Q: The target is DNA-binding protein G5P: MSVKVTVLKNEIDERGGSFKNDAGDNVEYTTRKQKAKLETGGFAYPFDVRLDKGQPGYPEGEYELDIESMLQVNKGVASLSKFTVLRPLHKAAPRAATP

The starting antibody Fv is: VH: QVQLVQSGAEVKKPGASVKVSCKASGYTFTNAVIHWVRQAPGQGLEWVGWIMPRNDVTFYAQKFRGRVTMTRDTSISTAYMELSRLRSDDTAVYYCARTDYSTDTGGFNYWGRGTLVTVSS VL: QAVLTQPPSVSGAPGQRVTISCTGSSSNKVNINYVHWYQQLPGTAPKLLIYGNNNRPSGVPDRFSGSKSGTSASLAITGLQAEDEADYYCQSVGKKNDAPVFGGGTQLTVL

Predicted complex (target, then binder):
């Protein structure tokens, strides 16, 4: 069973901010997100596709959530990367790509 | 140092297909997007599309949809652009390129040397 | 369609200043917030000259500068030299999908 993600807008919502860490240092950050819809188990949820720095936005359309590419293991504990990885729903054999 | 090394010049007849390669080195291939840009003789630069090597997601300029296919082989850090149903006005130099930053803030500071594709009867 | 307009040609004598404009056909179709400039010498790949309106990459002489005013971007070359004779392209992105958009190019002739 795949988790479907529909990217609703090409537009990237980019926001900056800062906070103080436990040592009192000022830490700046940037988030880059696209609005999407996540579908699993017959339900649909609002979902933000979190983009890495320098990554272009996904074209509008339908994708699978690439959970395997997001999977991280640290000290025996599995978790998912905060950056969303999507793959084409109808990826063809290696000689063809999505039109 | 980032390098993009492209395949050699091609001569094709109308109706044929051409596949141009772009081998990347000096960075982690799956961490950056490869763009393709072409230039017909005596003409300006024209964006063709891009591919995300990490996940094989592509985006093509409207003009080329249905005729262009971009692929990659991550095991050899190589991107490919295939253009089918060639016609004489596809004669151009085809470049691959990338940026350190997003295209809208950093520009393309890494270019291949270009691959001349000539389409003639 | 998103379009960036440049003059087809400009010229100047050695030592003079020239400017090259880059104007979006409509501000709602082209994102003019960040404009990049490329120099293309005959027979070579384009070379990034200015990025993000006014930043010079390492190795680009400071006689090249970029600026932006309103919906128009400009490349200035001072102290014009013979080797500056080349084609110059501006580039930004389309607003709807962030696709790169190149200007039509400007041929600079050094007299």
């Amino acid at each position: 069973m795949s988790v479907k993600v529909t990217v609703l807008k090409n537009e990237i919502d980019e926001r900056g901010g800062s906070f103080k860490n436990d040592a009192g240092d000022n830490v700046e950050y940037t988030t880059r997100k696209q609005k999407a819809k996540l579908e699993t188990g017959g339900f649909a949820y609002p979902f933000d596709v979190r983009l890495d720095k320098g990554q272009p936005g996904y074209p509008e359309g339908e994708y699978e959530l690439d959970i395997e590419s997001m999977l991280q293991v640290n000290k025996g504990v599995a978790s998912l990367s905060k950056f969303t990885v999507l793959r084409p729903l109808h990826k063809a054999a290696p000689r063809a790509a999505t039109p | 140092q980032v390098q993009l090394v492209q395949s050699g010049a091609e001569v094709k007849k109308p109706g044929a297909s051409v596949k141009v390669s772009c081998k990347a080195s000096g960075y982690t291939f799956t961490n950056a997007v490869i763009h393709w840009v072409r230039q017909a003789p005596g003409q300006g630069l024209e964006w063709v599309g891009w591919i995300m090597p990490r996940n094989d997601v592509t985006f093509y300029a409207q003009k080329f949809r249905g005729r262009v296919t971009m692929t990659r082989d991550t095991s050899i850090s190589t991107a490919y652009m295939e253009l089918s149903r060639l016609r004489s006005d596809d004669t151009a130099v085809y470049y691959c390129a990338r940026t350190d930053y997003s295209t809208d803030t950093g520009g393309f500071n890494y270019w291949g040397r270009g691959t001349l594709v000539t389409v003639s009867s | 369609q998103a379009v960036l307009t440049q003059p087809p040609s400009v010229s100047g004598a050695p030592g003079q200043r020239v400017t090259i404009s880059c104007t979006g056909s409509s501000s709602n179709k082209v994102n003019i917030n960040y404009v990049h400039w490329y120099q293309q010498l005959p027979g070579t790949a384009p070379k990034l000259l200015i990025y993000g309106n006014n930043n010079r990459p390492s190795g680009v002489p400071d006689r090249f500068s970029g600026s932006k005013s309103g919906t128009s971007a400009s490349l200035a070359i001072t102290g014009l030299q013979a080797e500056d004779e080349a084609d110059y392209y501006c580039q930004s992105v389309g607003k709807k999908n962030d696709a790169p958009v190149f200007g039509g190019g400007t041929q600079l002739t050094v007299l």

A: All structures and binding effects discussed here are predicted by computation rather than measured.

Q: With each chain numbered sequentially, what does heavy F59K do?

A: Heavy Phe59, in CDR-H2, rests against target Pro59. The substitution is predicted to be harmful, so the start remains the parent sequence. No reliable binding pose emerges, but lysine probably lacks the flat surface that suits a proline ring.

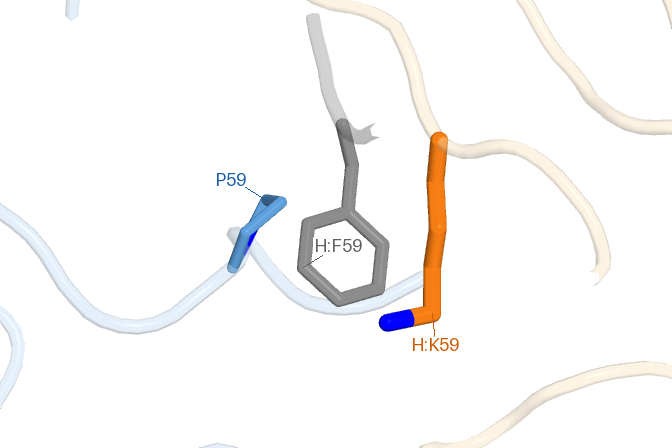
Heavy F59K beside target Pro59, with the old side chain gray, the new one orange and target residues blue. The close-ups each come from a single predicted structure, whose polar contacts are dashed; the description keeps to bonds found in a majority of the models.

Q: What about light V93R?

A: Light Val93, in CDR-L3, has no consistent contact with the target. Arginine is predicted to be helpful and joins the parent sequence. The pose shifts: light Tyr34 hydrogen-bonds to target Glu14, light Asp98 bonds to the backbone of target Gly57, and heavy Tyr101 meets target Gln55. The arginine itself lies near target Arg32, a like charge, so the benefit may come from those surrounding contacts.

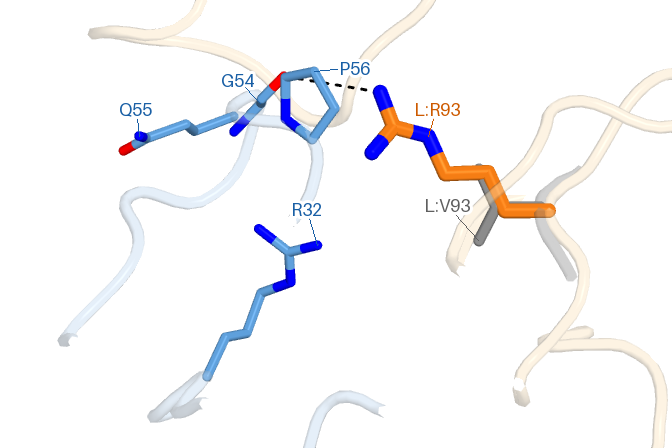
Light V93R near target Arg32, Gly54, Gln55 and Pro56, with the old binder overlaid on the new pose.

Q: How does heavy D100K fare?

A: Heavy Asp100, in CDR-H3, only grazes target Gly54. Reversing its charge is predicted to be harmful and is not kept. The lysine finds no steady partner, and both new light-chain hydrogen bonds disappear. Heavy Asp104 gains a salt bridge to target Arg32 but also approaches the negative target Glu14. The cost therefore seems indirect.

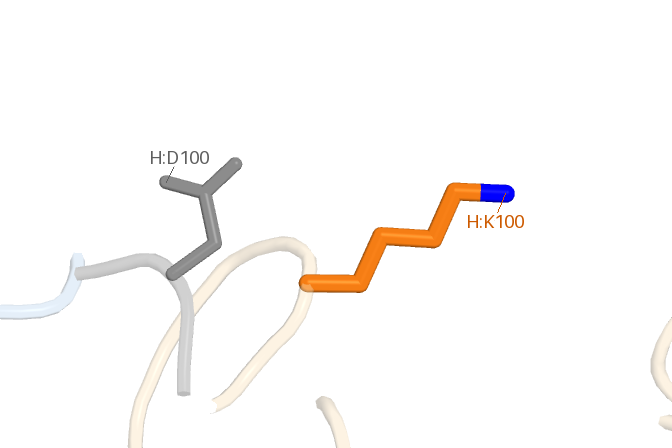
Heavy D100K, with the old binder overlaid on the new pose and no target residue near enough to draw.

Q: And heavy W50M?

A: Heavy Trp50, in CDR-H2, lies against target Pro56 and Pro59. This step is predicted to be very harmful, and tryptophan stays. The variant cannot be placed with confidence; a thin, flexible methionine probably cannot replace a broad ring spanning two prolines.

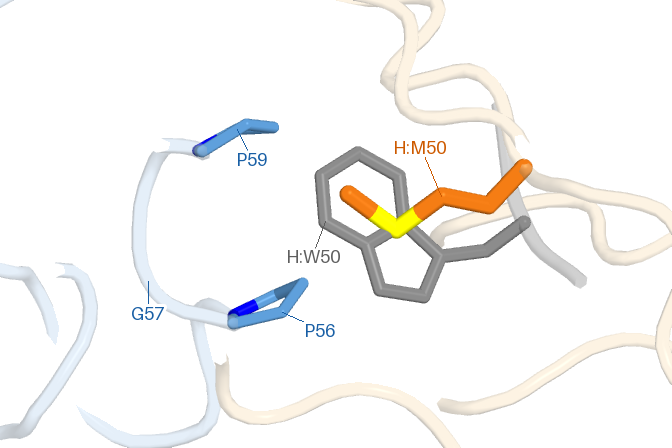
Heavy W50M with target Pro56, Gly57 and Pro59.

Q: What happens with heavy V33A?

A: Heavy Val33, in CDR-H1, touches target Pro56. Trimming it is predicted to be very helpful, making the parent sequence light V93R + heavy V33A. In a shifted pose, alanine keeps the proline contact and adds a backbone-to-backbone hydrogen bond with target Gly54. Heavy Met52 trades target Pro56 for Gly54, and heavy Tyr101 trades target Gln55 for Lys53. The smaller side chain likely lets this target loop settle closer.

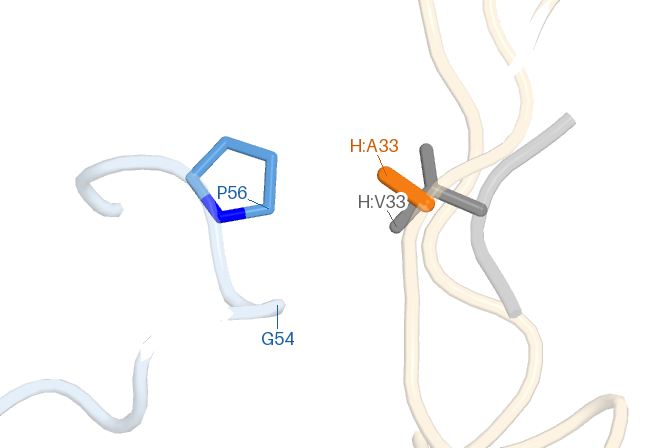
Heavy V33A with target Gly54 and Pro56.

Q: What does heavy N55S change?

A: Heavy Asn55, in CDR-H2, hydrogen-bonds to the target's Gln55, Tyr58 and Leu86 backbone. Serine is predicted to be harmless but no improvement, so it is not adopted. It merely brushes target Leu86, Arg87 and Pro88. New hydrogen bonds elsewhere may compensate, from heavy Asp104 to the backbone of target Thr30 and from light Asn31 to target Glu14.

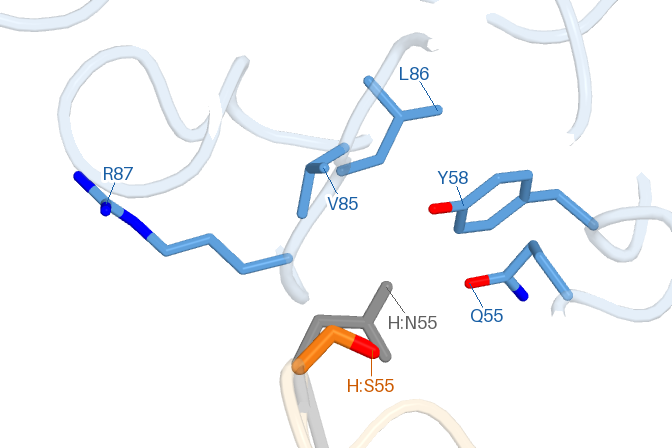
Heavy N55S with target Gln55, Tyr58, Val85, Leu86 and Arg87.

Q: How about heavy W50L?

A: Heavy Trp50 still covers target Pro56 and Pro59. Leucine is predicted to be very harmful and is dropped. There is no dependable pose to inspect, though the result suggests that being hydrophobic is not enough here.

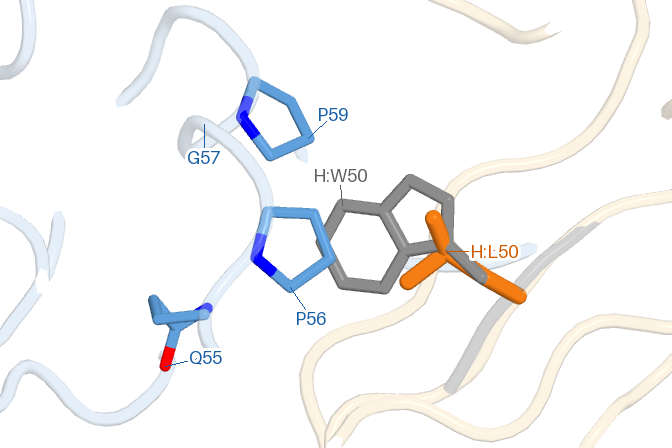
Heavy W50L overlaid on the earlier design's pose, with target Gln55, Pro56, Gly57 and Pro59.

Q: And heavy W50I?

A: This replaces the same ring over the same two prolines. It too is predicted to be very harmful, leaving the parent sequence unchanged. Isoleucine reaches only target Pro56, the pose moves, and heavy Ala33 loses its contacts with target Gly54 and Pro56. Tryptophan thus appears to position the target loop for its neighbours as well.

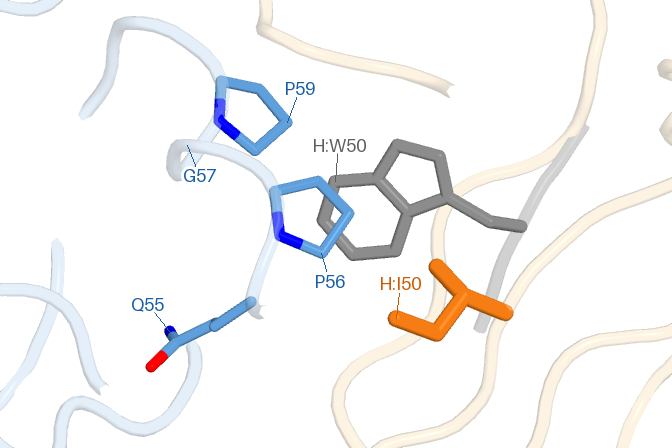
Heavy W50I with target Gln55, Pro56, Gly57 and Pro59.

Q: What comes of light R93Y?

A: In the current parent sequence, light Arg93 forms a salt bridge with target Glu14. The swap is predicted to be very harmful, so arginine remains. No trustworthy pose results, but losing the charge pair is a plausible cause, since tyrosine, like the original valine, is neutral.

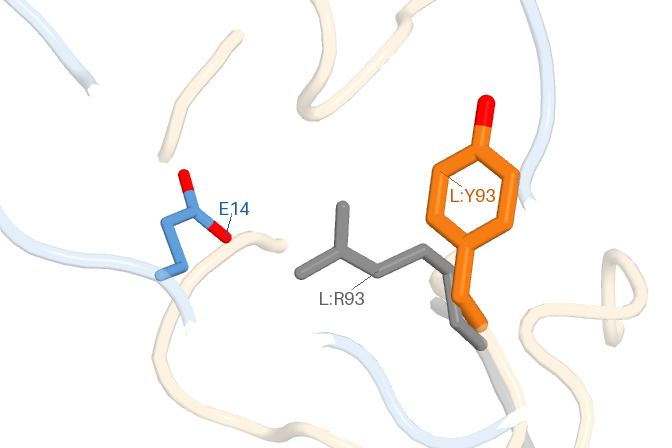
Light R93Y overlaid on the earlier design's pose, with target Glu14.

Q: What is the effect of light Y34R?

A: Light Tyr34, in CDR-L1, now has only glancing contact with target Glu14. Predicted to be harmless, with no real gain, the substitution is left out. The arginine forms a salt bridge to that glutamate as the pose shifts. Perhaps it adds little because light Arg93 already supplies a positive partner.

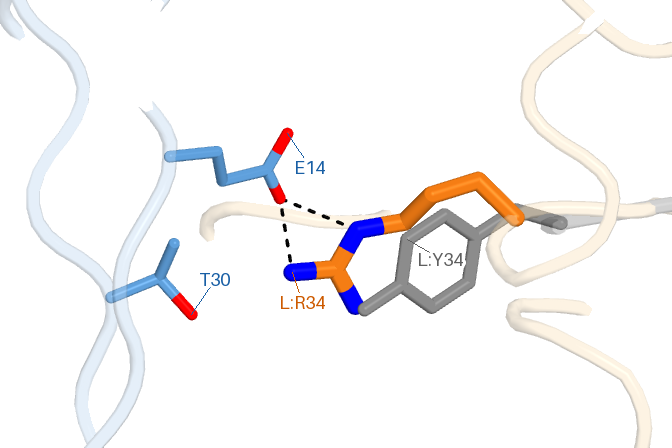
Light Y34R with target Glu14 and Thr30.

Q: What does heavy W50M do in the current parent sequence?

A: Heavy Trp50 contacts target Pro56 and Pro59, now with heavy Ala33 present. Methionine is again predicted to be very harmful and is discarded. The pose is once more uncertain, and the alanine apparently does not relieve the need for a large ring.

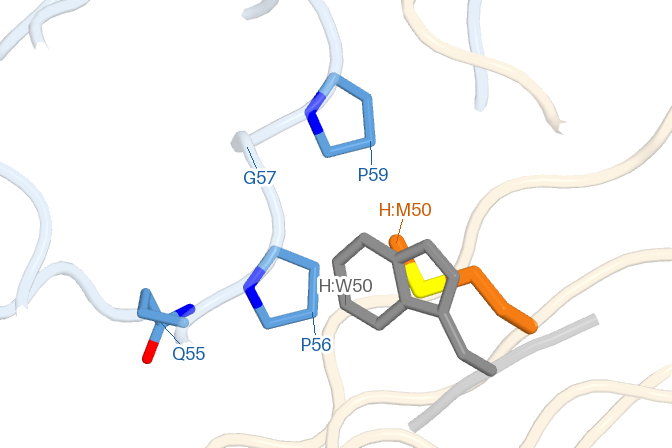
Heavy W50M with target Gln55, Pro56, Gly57 and Pro59.

Q: And heavy A32T?

A: Heavy Ala32, in CDR-H1, just skims target Gly54. Threonine is predicted to be harmless, without an advantage, so alanine stays. The pose shifts and heavy Met52 loses target Gly54, while threonine touches that glycine as lightly as alanine does. This position probably contributes little directly.

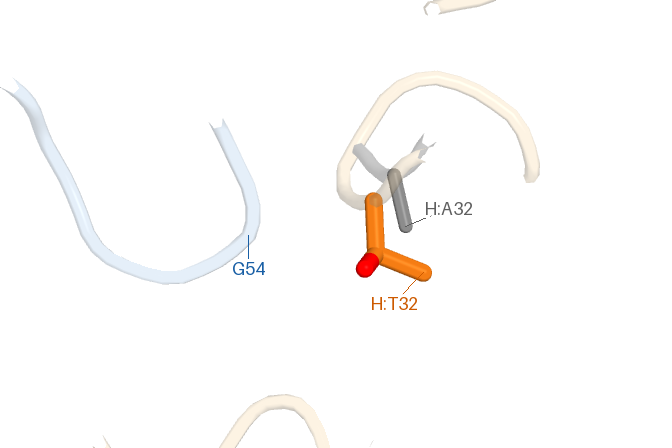
Heavy A32T with target Gly54.

Q: How does heavy R54I turn out?

A: Heavy Arg54, in CDR-H2, makes faint contact with target Val85. Replacing it is predicted to be harmful, and the parent sequence stands. Yet isoleucine sits against that valine, and heavy Asp104 gains a hydrogen bond to the backbone of target Thr30. The contacts do not explain this result.

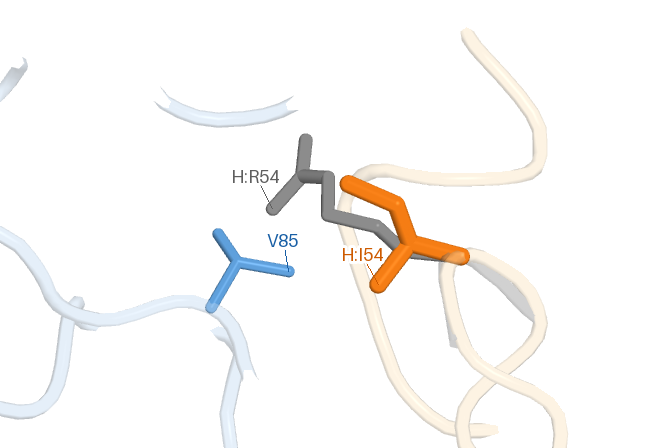
Heavy R54I with target Val85.

Q: What about heavy G107S?

A: Heavy Gly107, in CDR-H3, has no lasting target contact. This step is predicted to be helpful and is carried forward. Serine has no steady contact either, but the pose changes: heavy Trp50 moves from target Pro59 to Gly57, heavy Val57 picks up target Pro59, and heavy Met52 returns from target Gly54 to Pro56. Serine is less flexible than glycine and may favor a CDR-H3 shape that seats the binder better.

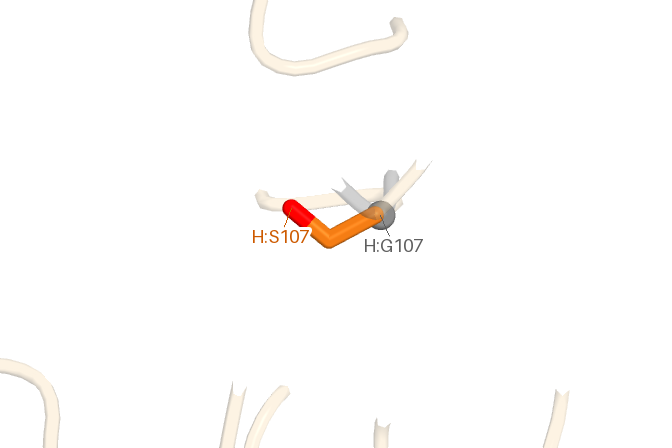
Heavy G107S, with no target residue near enough to draw.

Q: What follows from heavy A33L?

A: Heavy Ala33 sits against target Pro56. Leucine there is predicted to be very harmful, so alanine is retained. Leucine still touches the proline, but heavy Trp50 loses target Gly57, heavy Val57 loses target Pro59, and heavy Asp104 loses target Lys53. Contacts gained with target Tyr58, Tyr63 and Arg87 evidently do not compensate. With both valine and leucine trailing alanine, space is the likely constraint.

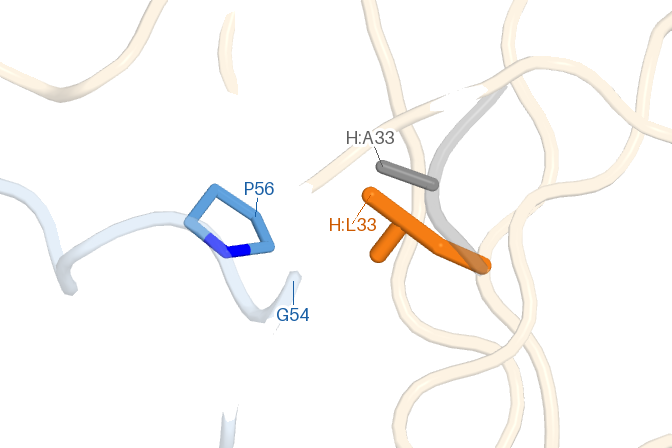
Heavy A33L with target Gly54 and Pro56.

Q: And light I32E?

A: Light Ile32, in CDR-L1, makes no stable contact with the target. Glutamate is predicted to be harmless, changing little, and is not taken up. It finds no steady partner either, which probably explains the tolerance.

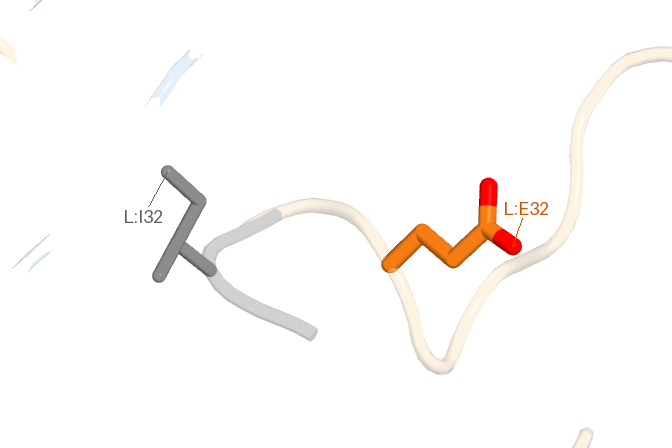
Light I32E, with the old binder overlaid on the new pose and no target residue near enough to draw.

Q: Which variant ranks highest overall?

A: Light V93R + heavy V33A + heavy G107S, which has a confidently modelled interface and is predicted to bind far better than the start. Its sequence is: VH: QVQLVQSGAEVKKPGASVKVSCKASGYTFTNAAIHWVRQAPGQGLEWVGWIMPRNDVTFYAQKFRGRVTMTRDTSISTAYMELSRLRSDDTAVYYCARTDYSTDTGSFNYWGRGTLVTVSS VL: QAVLTQPPSVSGAPGQRVTISCTGSSSNKVNINYVHWYQQLPGTAPKLLIYGNNNRPSGVPDRFSGSKSGTSASLAITGLQAEDEADYYCQSRGKKNDAPVFGGGTQLTVL

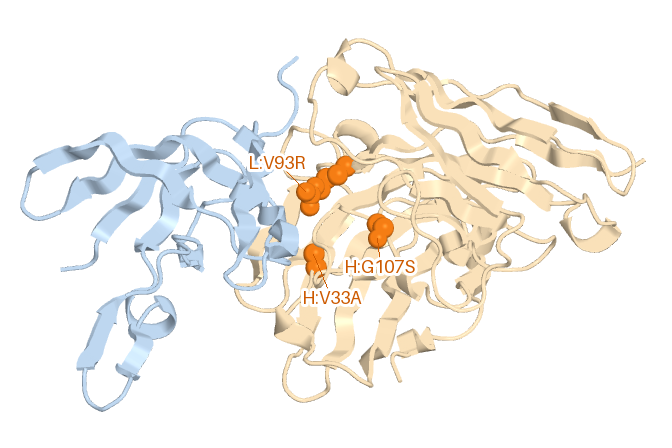
The whole final complex, with the target pale blue, the binder pale orange and side chains that differ from the start as orange spheres.

Q: What does this target want from a binder?

A: The predictions favor a close fit around the target loop from Lys53 to Pro59: broad aromatic rings at heavy Trp50 and Phe59, a small side chain at heavy Ala33, and nonpolar support from heavy Met52 and Val57. Heavy Tyr101 and Asp104 lie against target Lys53, while heavy Ser107 is preferred to glycine, apparently indirectly.

On the light chain, they favor matched charges, with light Arg93 pairing with target Glu14 and light Asp98 with target Arg32. Light Lys95 and Asn97 add backbone hydrogen bonds to target Ile12 and Asn10, respectively. Heavy positions 32 and 55 and light positions 32 and 34 each tolerate the one substitution tried.

The predictions argue against aliphatic replacements for heavy Trp50, bulk at heavy 33, lysine at heavy 59 or 100, isoleucine at heavy 54, and giving up the positive charge at light 93.